User: One residue stands out on this target: a lone tryptophan, set in a strand among greasy and positively charged neighbors. The protein is an OB-fold, single-stranded DNA binding protein Ssb-like domain from Candidatus Pacearchaeota, and the binder is an antibody Fv with a heavy chain (HC) and a light chain (LC).
Target sequence: MKVAELKAGEGKVDVVVTIKSKEEPRSMIKFGKELVLCNAVAEDDSGEIKLTLWNADATRVSKGDKVHITNGYVSEFQGERQLTAGKFGKIEVLEEAEE
Starting binder, HC then LC: VH: QVQLVQSGAEVKKPGSSVKVSCKASGGSISDFGVGWVRQAPGQGLEWVGSVDLEIEITNYARKFQGRVTITADKSSNIAYMELTSLRFEDTAVYYCARDEYYYDSSTKKNYYLPMAVWGQGTTVTVSS VL: QSALTQPPSASGSPGQSVTISCTGTYNDDEELGDVSWYQQHAGKVPKLMIFEDSKRPSGVPDRFSGSKSGNTASLTVSGLQAEDEADYYCSSDSGALGVYVFGGGTKLTVL

In silico complex, binder last:
């Protein structure tokens, strides 16, 4: 799948993307749990998409990493698509960013 | 004690659109997600989607993809669900529902209750 | 596609116990998440009875109990009373945080 093909509400997303940018992680209490949230921008040769990183992913994924997202989900906010691994998906770092 | 009050009943023609409102009181809608659930006559509950202003996420059930828009306005404390290209099978009661925290004095813990507070429902009738 | 299957009906006599099942029909890639149960009397809004598989909100009698094993959740109503006659829905999260699905519902009749 390519980033340009993704649509809000789509599950079982399987993409390989590069982390273009990453904001500072922030913590909150949500769904009865302490969550760590980090907003990022992911890209491939077809385009860009907002990527939401949760918990351990928020700290272990870095700008410039090439990642494989499996069983992901596309949500939105104010008309802008956002990708996430979600509760059941995974983010695997394929290539770490160069120093 | 949060309360959710929804807009009044609507009668719509096929192919038109409806926008249902859900006003919260007793708490900000930006503190919790607001979900939308519908129930056709004699049928079960069906999740439509949700919005959460705190984590900035909107989700839709795949069935409604492309036809539904769920928004919320923090300043007015109102959430909205808009459904377009209405069909006869969209005739239903549409509920908004909100999560809640509950403090259990026996465990001394706060628990997160999904869809614990419900609006009164808004009947949408699609007829020609 | 994610789906939850419930029996369409269940029944019991006053004082008996009834168990309503809720089975995820989507295997392998998605396990049944945290399960909630909702009670809906005719003409009323739904009421949360069970959350996080087995926990009760304040004010829900302990004769309502929930459990989950594998891809099947269960709601047990013991000591059946006439007011327990209602529709019961399971729900589970699916995909991203805050994405839910409902079961088809079970009409519980108290004979």
């Amino acid at each position: 799948m390519k980033v340009a093909e993704l649509k809000a509400g789509e599950g079982k997303v399987d993409v390989v993307v590069t982390i273009k940018s990453k904001e500072e992680p922030r913590s909150m209490i949500k769904f009865g749990k302490e969550l760590v949230l980090c907003n990022a921008v992911a890209e491939d040769d077809s385009g860009e998409i907002k990527l939401t990183l949760w918990n351990a992913d928020a700290t272990r994924v870095s700008k410039g990493d090439k990642v494989h997202i499996t069983n992901g989900y596309v949500s939105e906010f104010q008309g802008e698509r956002q990708l996430t691994a979600g509760k059941f998906g995974k983010i695997e770092v394929l290539e770490e960013a160069e120093e | 004690q949060v309360q959710l009050v929804q807009s009044g009943a609507e009668v719509k023609k096929p192919g038109s659109s409806v926008k249902v409102s859900c006003k919260a009181s007793g708490g900000s809608i930006s503190d919790f997600g607001v979900g939308w659930v519908r129930q056709a006559p004699g049928q079960g509950l069906e999740w439509v989607g949700s919005v959460d202003l705190e984590i900035e996420i909107t989700n839709y059930a795949r069935k409604f993809q492309g036809r539904v828009t769920i928004t919320a306005d923090k300043s007015s404390n109102i959430a909205y669900m808009e459904l377009t290209s209405l069909r006869f099978e969209d005739t239903a009661v549409y509920y908004c529902a909100r999560d809640e925290y509950y403090y259990d004095s026996s465990t001394k813990k706060n628990y997160y209750l999904p869809m614990a507070v419900w609006g009164q429902g808004t009947t949408v009738t699609v007829s020609s | 596609q994610s789906a939850l299957t419930q029996p369409p009906s269940a029944s019991g006599s006053p004082g008996q116990s009834v168990t309503i099942s809720c089975t995820g029909t989507y295997n392998d890639d998605e396990e049944l998440g945290d399960v909630s149960w909702y009670q809906q009397h005719a003409g009323k809004v739904p009421k949360l009875m069970i959350f996080e598989d087995s926990k009760r909100p304040s004010g829900v009698p302990d004769r309502f109990s929930g459990s989950k094993s594998g891809n099947t959740a269960s709601l047990t109503v013991s000591g059946l009373q006439a007011e327990d006659e209602a529709d019961y829905y399971c729900s589970s999260d699916s995909g991203a945080l805050g994405v839910y699905v409902f079961g088809g519902g079970t009409k519980l009749t108290v004979l």
How does the binder meet that tryptophan?

Reply: Mostly through CDR-H2. HC Ile55 and Ile57 rest against the target's Trp54, joined by LC Leu97 from CDR-L3. Around them, HC Asp52 and Glu54 form salt bridges with the target's Lys30, HC Thr58 bonds to its Glu76, and LC Asp93 pairs with its Lys87. Residues are counted straight along each chain, not by an antibody scheme. Nothing here was measured at the bench: structures and outcomes alike are computed. Each trial is compared with the incumbent, the best design so far.

User: Take CDR-H2 first. What about HC Thr58Arg + Asn59Tyr?

Reply: Thr58 makes a backbone-to-backbone hydrogen bond with the target's Glu76, adds a side-chain bond to that residue's backbone, and lies against it. Asn59 only grazes Tyr73 and Ser75. The double swap is a far poorer predicted binder, so the starting design remains the incumbent. The model finds no dependable placement for the new side chains, so there are no new contacts to read. Perhaps two much bulkier residues don't fit where small ones sat.

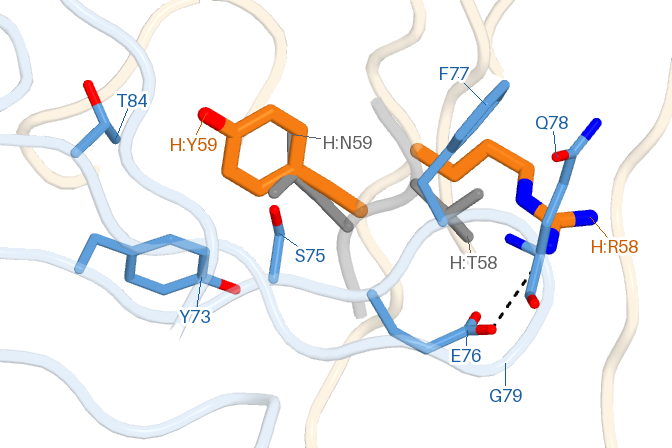
HC Thr58Arg + Asn59Tyr, with old side chains in gray, new ones in orange and target residues, including Tyr73, Ser75 and Glu76, in blue. Dashes in these pictures mark polar contacts in a single prediction; the text follows the consensus of the predictions, so the two can differ.

User: Now one swap in each chain: HC Glu54Asp + LC Gly95Leu.

Reply: HC Glu54, in CDR-H2, holds a salt bridge with the target's Lys30. LC Gly95, in CDR-L3, shares a backbone-to-backbone hydrogen bond with Lys87. Together the swaps give a better predicted binder, which becomes the incumbent. Asp54 keeps the salt bridge, while Leu95 keeps the backbone bond and now also rests against Tyr73. That added greasy contact is a plausible source of the gain, though the pair was not separated.

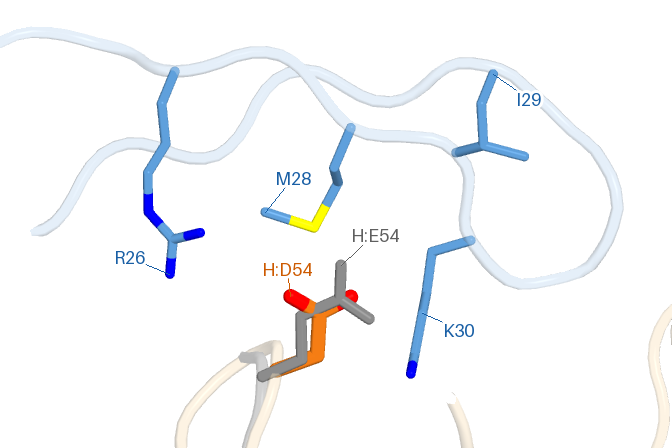
HC Glu54Asp beside the target's Arg26, Met28 and Lys30.

User: Could a larger ring cover more of the greasy patch? Consider HC Ile55Trp + LC Gly33Phe.

Reply: In the incumbent, HC Ile55 nestles against the target's Met28, Lys30, Phe31 and Trp54. LC Gly33, in CDR-L1, just brushes Lys87 and Phe88. This pair is predicted to be very harmful, and the incumbent stays. Neither new ring gets a trustworthy position in the model. Both swaps add a lot of bulk, so crowding is a reasonable suspicion, but which one does the damage is unknown.

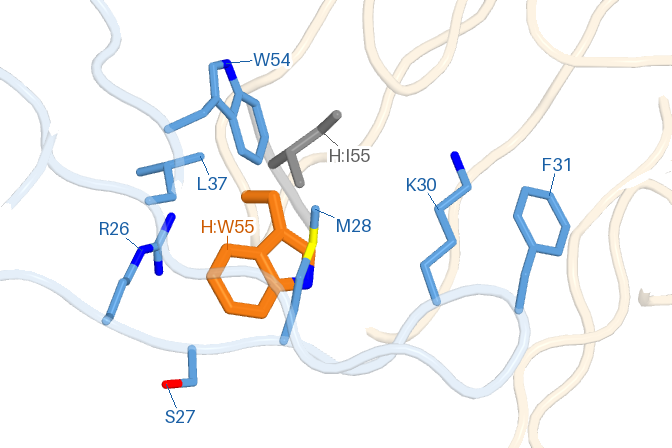
HC Ile55Trp at the target's Met28, Lys30, Phe31 and Trp54.

User: What about the charges in the third loops: HC Tyr101Glu + LC Asp93Glu?

Reply: HC Tyr101, in CDR-H3, lies loosely near the target's Lys30, Phe31 and Gly32. LC Asp93 forms a salt bridge with Lys87. The result is a better predicted binder and a new incumbent. Glu101 now has a side-chain hydrogen bond to the backbone of Gly32, and Glu93 preserves the salt bridge. Extra negative charge near a lysine-bearing surface may help, though the credit can't be divided between the swaps.

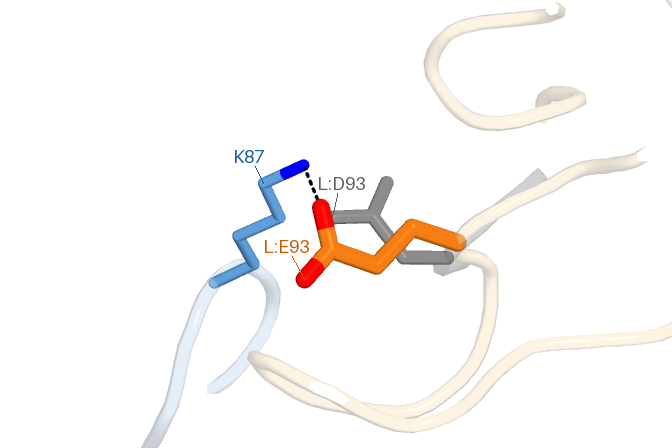
LC Asp93Glu facing the target's Lys87.

User: And removing charge, with HC Glu56Ile + LC Glu93Asn?

Reply: HC Glu56, in CDR-H2, pairs with the target's Arg26, lies against Phe77 and makes a backbone hydrogen bond to Gln82. LC Glu93 is the Lys87 partner just described. Their joint replacement is a poorer predicted binder, so the incumbent holds. Ile56 keeps the Phe77 contact and the backbone bond but not the salt bridge, and Asn93 merely skims Lys87. Two lost charge pairs fit the decline.

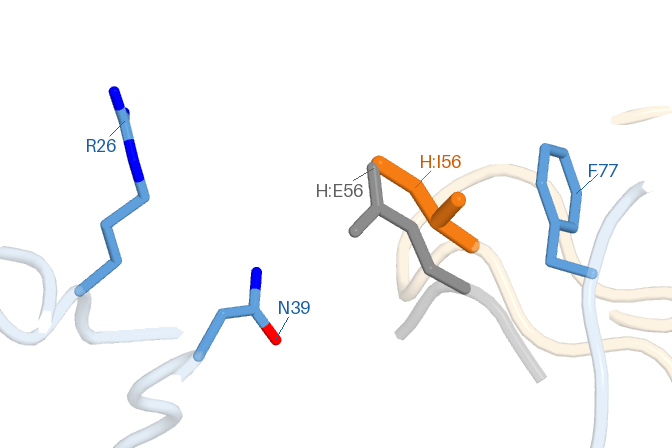
HC Glu56Ile near the target's Arg26, Asn39 and Phe77.

User: Next, HC Phe32Leu + Asp54Tyr.

Reply: Phe32, in CDR-H1, sits at the fringe of the target's Lys30, whereas Asp54 is in a salt bridge with that lysine. This version is predicted to be harmful and is set aside. Leu32 stays at the fringe; Tyr54 moves to Met28 and gives up the salt bridge. An uncharged ring is probably a weak substitute for an acid beside a lysine, although Phe32 changed too.

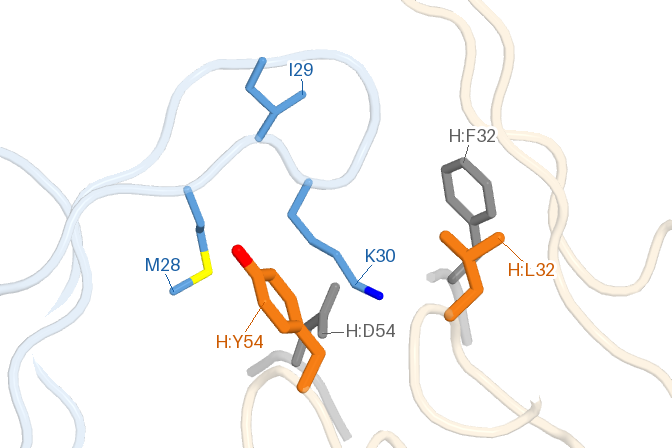
HC Phe32Leu + Asp54Tyr around the target's Met28, Ile29 and Lys30.

User: How does HC Phe32Ala + Ile55Met fare?

Reply: Phe32 again has only a marginal touch on the target's Lys30, and Ile55 is now recorded against Lys30 and Trp54. The pair is a poorer predicted binder, leaving the incumbent in place. Yet Met55 rests on the same two residues, and Ala32 is as marginal as Phe32 was. Hydrogen bonds from HC Asn59 to Ser75 and from HC Gln65 to Glu76 disappear elsewhere, but the local contacts don't explain the result.

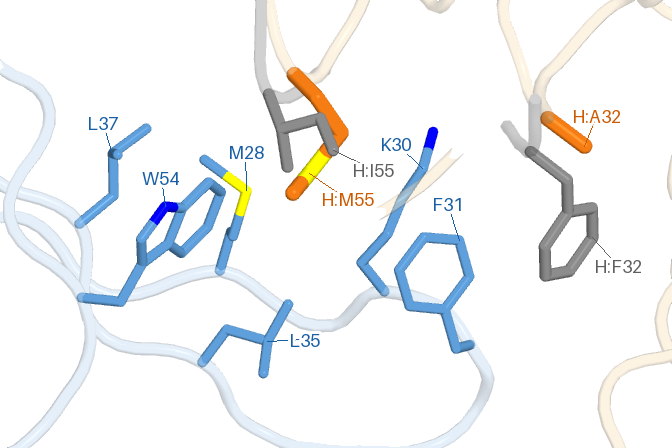
HC Phe32Ala + Ile55Met, with the target's Met28, Lys30 and Trp54 among the residues drawn.

User: What if position 56 stays acidic but gets shorter, while 101 turns positive: HC Glu56Asp + Glu101Arg?

Reply: Glu56 has its salt bridge with the target's Arg26, and Glu101 its side-chain bond to the backbone of Gly32. The combination is a far poorer predicted binder, and the incumbent survives. Asp56 keeps Phe77 and the backbone bond to Gln82 but loses Arg26; Arg101 has no lasting hold on the target. Putting a positive charge near Lys30 is a likely problem, but the shorter acid could share the blame.

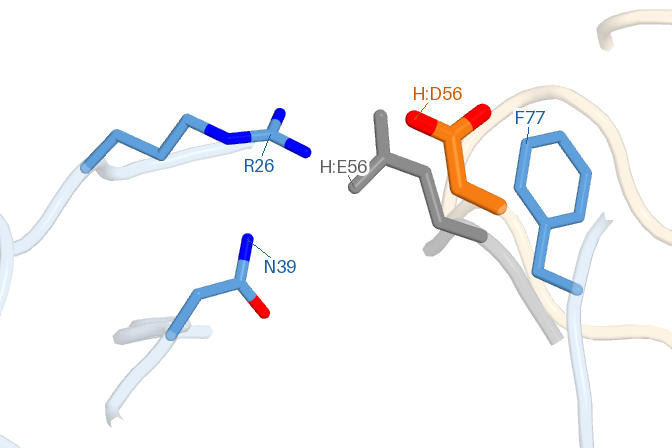
HC Glu56Asp near the target's Arg26, Asn39 and Phe77.

User: Then HC Asp54Thr + Glu101Tyr, which returns 101 to its starting residue?

Reply: Asp54 is the salt-bridge partner of the target's Lys30, and Glu101 bonds to the backbone of Gly32. Here too the double swap is predicted to be harmful, so nothing is carried forward. Thr54 has only faint contact with Arg26, Met28 and Lys30. Tyr101 actually gains contacts, with hydrogen bonds to Lys30 and the backbone of Phe31. Those don't appear to make up for the acids that were lost.

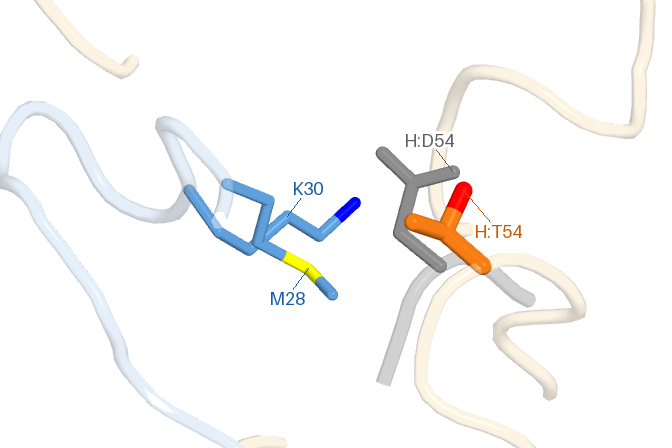
HC Asp54Thr beside the target's Met28 and Lys30.

User: A subtler change at 54, then: HC Phe32Tyr + Asp54Asn.

Reply: Phe32 is still peripheral to the target's Lys30, and Asp54 still forms its salt bridge there. The change gives a poorer predicted binder, and the incumbent is kept. Tyr32 remains peripheral, while Asn54 lies only lightly near Arg26, Met28 and Lys30. Asn is close to Asp in size but has no charge, so the missing salt bridge is the natural suspect.

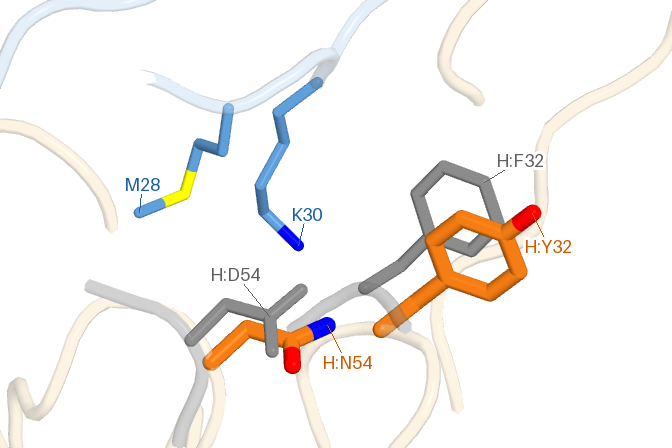
HC Phe32Tyr + Asp54Asn near the target's Met28 and Lys30.

User: Now HC Ala116Gly + LC Leu97Ile.

Reply: HC Ala116, in CDR-H3, has no lasting contact with the target. LC Leu97, in CDR-L3, rests against Phe31 and Trp54. The two swaps are predicted to be helpful, and the design carrying them is the new incumbent. Gly116 is still clear of the target, and Ile97 touches the same two residues as Leu97. The contact list therefore offers no explanation for the gain.

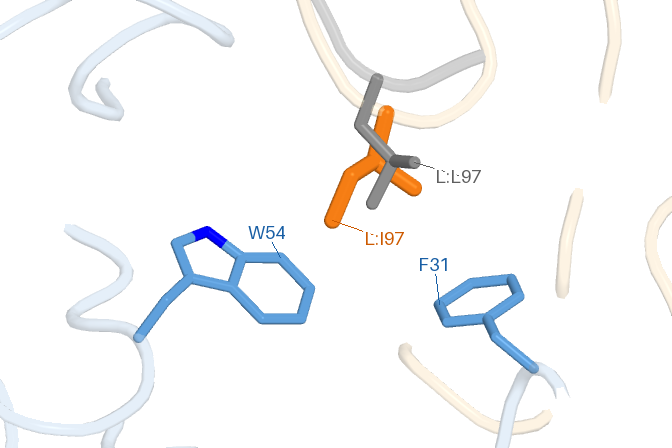
LC Leu97Ile against the target's Phe31 and Trp54.

User: What does HC Phe32Tyr do without a change at 54, paired instead with LC Ser94Thr?

Reply: HC Phe32 touches the target's Lys30 only slightly, and LC Ser94, in CDR-L3, does the same with Phe88. The prediction barely moves: the pair looks harmless, and the incumbent is retained. Tyr32 keeps its slight touch, while Thr94 loses contact with Phe88. Small changes at the rim plausibly matter little. This also makes Asp54Asn the likelier culprit in the earlier pairing with Phe32Tyr.

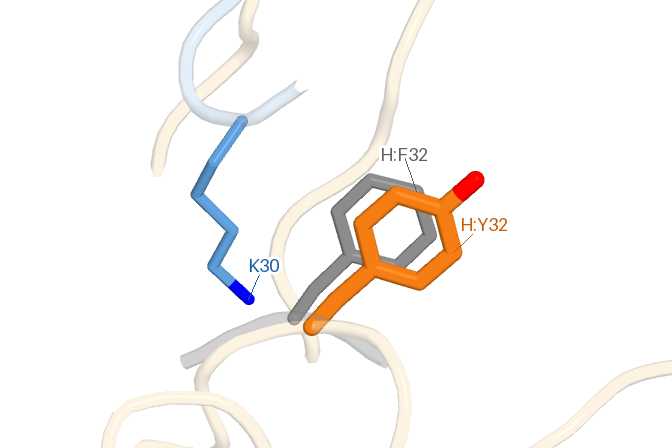
HC Phe32Tyr by the target's Lys30.

User: And two swaps in CDR-L1, LC Asp29Glu + Leu32Phe?

Reply: Asp29 doesn't reach the target in any lasting way, and Leu32 only skirts its Phe88. The outcome is about level with the incumbent, which is not replaced. Glu29 remains out of reach and Phe32 is no closer to Phe88 in any meaningful sense. With so little contact before or after, a flat prediction is unsurprising.

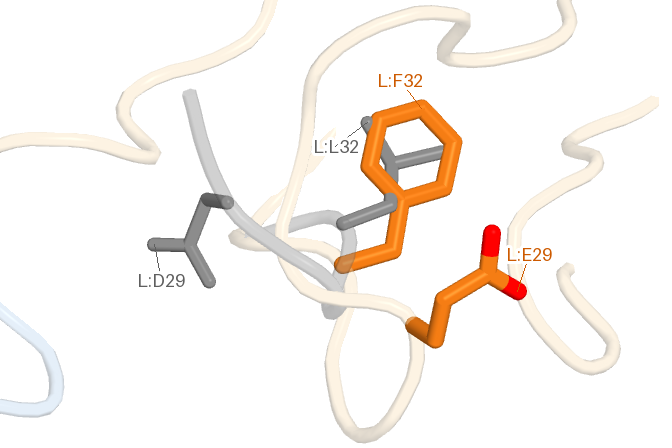
LC Asp29Glu + Leu32Phe, where no target residue is close enough to be drawn.

User: Back to the greasy patch with HC Asp31Asn + Ile55Leu.

Reply: Asp31, in CDR-H1, makes a backbone hydrogen bond to the target's Lys30. Ile55 lies against Lys30, Phe31 and Trp54. The double swap is predicted to be harmless, with no real difference from the incumbent, which stays. Asn31 keeps the backbone bond, and Leu55 holds all three contacts while adding Met28. Leu and Ile are equally greasy and alike in size, which may be why the exchange is tolerated.

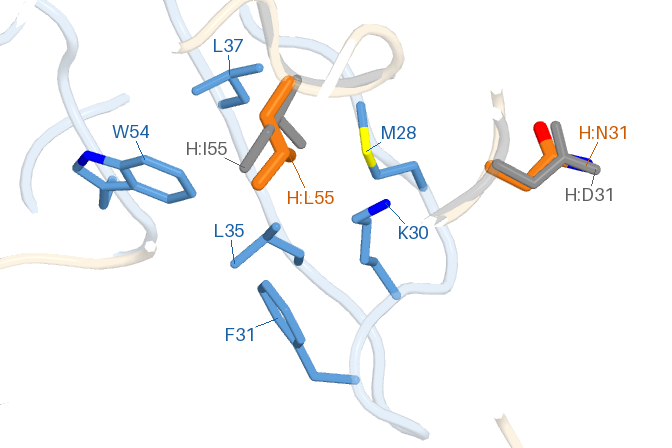
HC Asp31Asn + Ile55Leu, with the target's Met28, Lys30, Phe31 and Trp54 among the residues drawn.

User: Would a greasy residue also suit position 59? Try HC Asn59Ile + LC Asp28Ala.

Reply: HC Asn59 now has a hydrogen bond to the target's Ser75, and LC Asp28, in CDR-L1, lies loosely near Lys12. The pair is a far poorer predicted binder, so the incumbent is unchanged. Ile59 rests against Tyr73 and Ser75 but can't replace the side-chain hydrogen bond; Ala28 no longer reaches the target. Losing a polar partner for Ser75 may be costly, though Asp28 was changed as well.

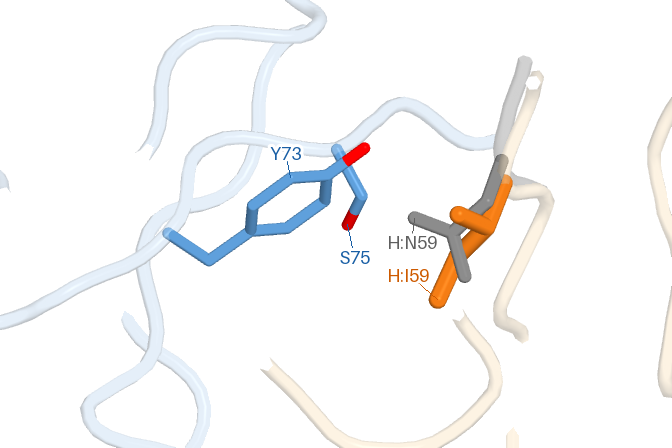
HC Asn59Ile at the target's Tyr73 and Ser75.

User: Then two glycines: HC Gly33Ala + LC Gly98Tyr.

Reply: Neither HC Gly33, in CDR-H1, nor LC Gly98, in CDR-L3, has lasting contact with the target. Replacing both yields a better predicted binder and the new incumbent. Tyr98 now rests against Phe31, while HC Ile55 lets go of that same residue; Ala33 still makes no target contact. An aromatic side chain meeting another aromatic one is a sensible source of the gain, but Ala33 can't be ruled out.

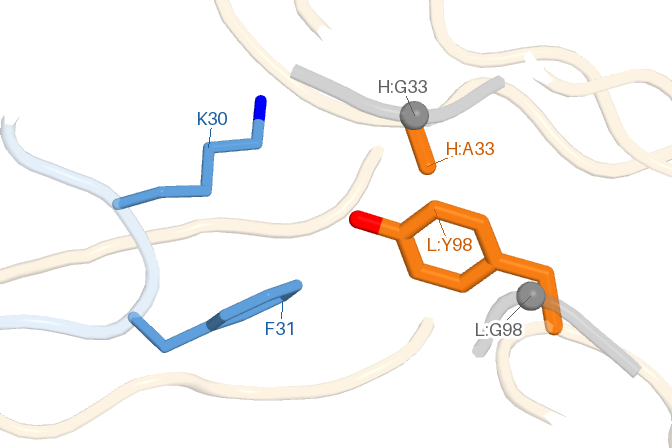
HC Gly33Ala + LC Gly98Tyr near the target's Lys30 and Phe31.

User: Finally for these two loops, HC Thr58Ser + LC Tyr98Ser.

Reply: HC Thr58 lies against the target's Glu76 and shares a backbone-to-backbone hydrogen bond with it; LC Tyr98 covers Phe31. The swaps are predicted to be harmful, and the incumbent stands. Ser58 keeps both Glu76 contacts, but Ser98 scarcely meets Phe31, even though HC Ile55 regains it. Loss of the aromatic contact fits best, without clearing Ser58 entirely.

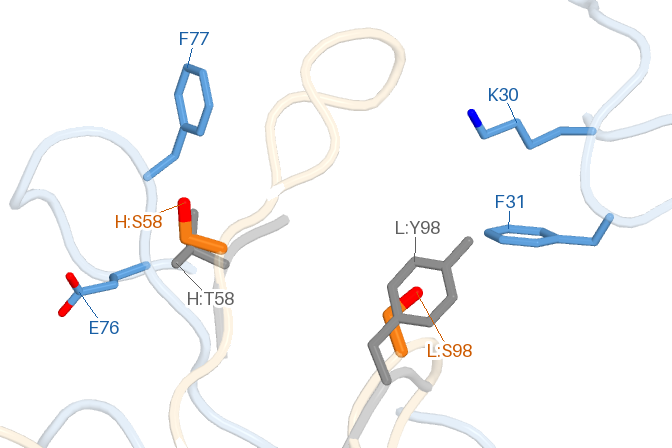
HC Thr58Ser + LC Tyr98Ser around the target's Lys30, Phe31, Glu76 and Phe77.

User: Where does that leave the design?

Reply: The incumbent from the HC Gly33Ala + LC Gly98Tyr trial is the best overall, and a far better predicted binder than the start. It carries HC Gly33Ala, Glu54Asp, Tyr101Glu and Ala116Gly, with LC Asp93Glu, Gly95Leu, Leu97Ile and Gly98Tyr.
Final binder, HC then LC: VH: QVQLVQSGAEVKKPGSSVKVSCKASGGSISDFAVGWVRQAPGQGLEWVGSVDLDIEITNYARKFQGRVTITADKSSNIAYMELTSLRFEDTAVYYCARDEEYYDSSTKKNYYLPMGVWGQGTTVTVSS VL: QSALTQPPSASGSPGQSVTISCTGTYNDDEELGDVSWYQQHAGKVPKLMIFEDSKRPSGVPDRFSGSKSGNTASLTVSGLQAEDEADYYCSSESLAIYVYVFGGGTKLTVL

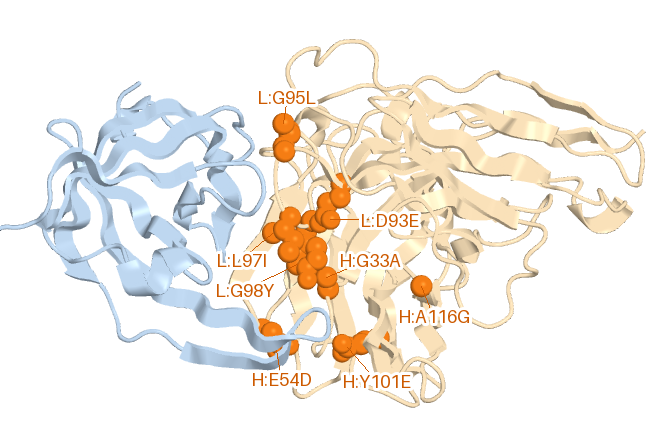
The whole final complex, with the target in pale blue, the binder in pale orange and the side chains that differ from the start as orange spheres.

User: So what does this target want from a binder?

Reply: The predictions favor a greasy center ringed by well-placed acids. Around the target's Trp54, HC 55 suits a mid-sized branched side chain: Ile and Leu score alike, while the trials with Met and Trp fall behind. LC Ile97 serves the same patch, and LC Tyr98 appears to add useful aromatic cover on Phe31.

Near Lys30, HC 54 favors Asp; Tyr, Thr and Asn all come with poorer predictions. An acid at LC 93 suits Lys87, and Glu at HC 56 looks worth keeping. Glu is also favored at HC 101, where Arg and Tyr both appear in poorer pairs, though its own contact is modest.

At the Glu76 and Ser75 edge, the predictions favor keeping HC Thr58 and the polar Asn59. Bulk at 58 and 59 together, or a greasy residue at 59, accompanies large predicted losses. Most swaps came in pairs, so these are leanings rather than proofs, and whether any of these designs really binds is unknown.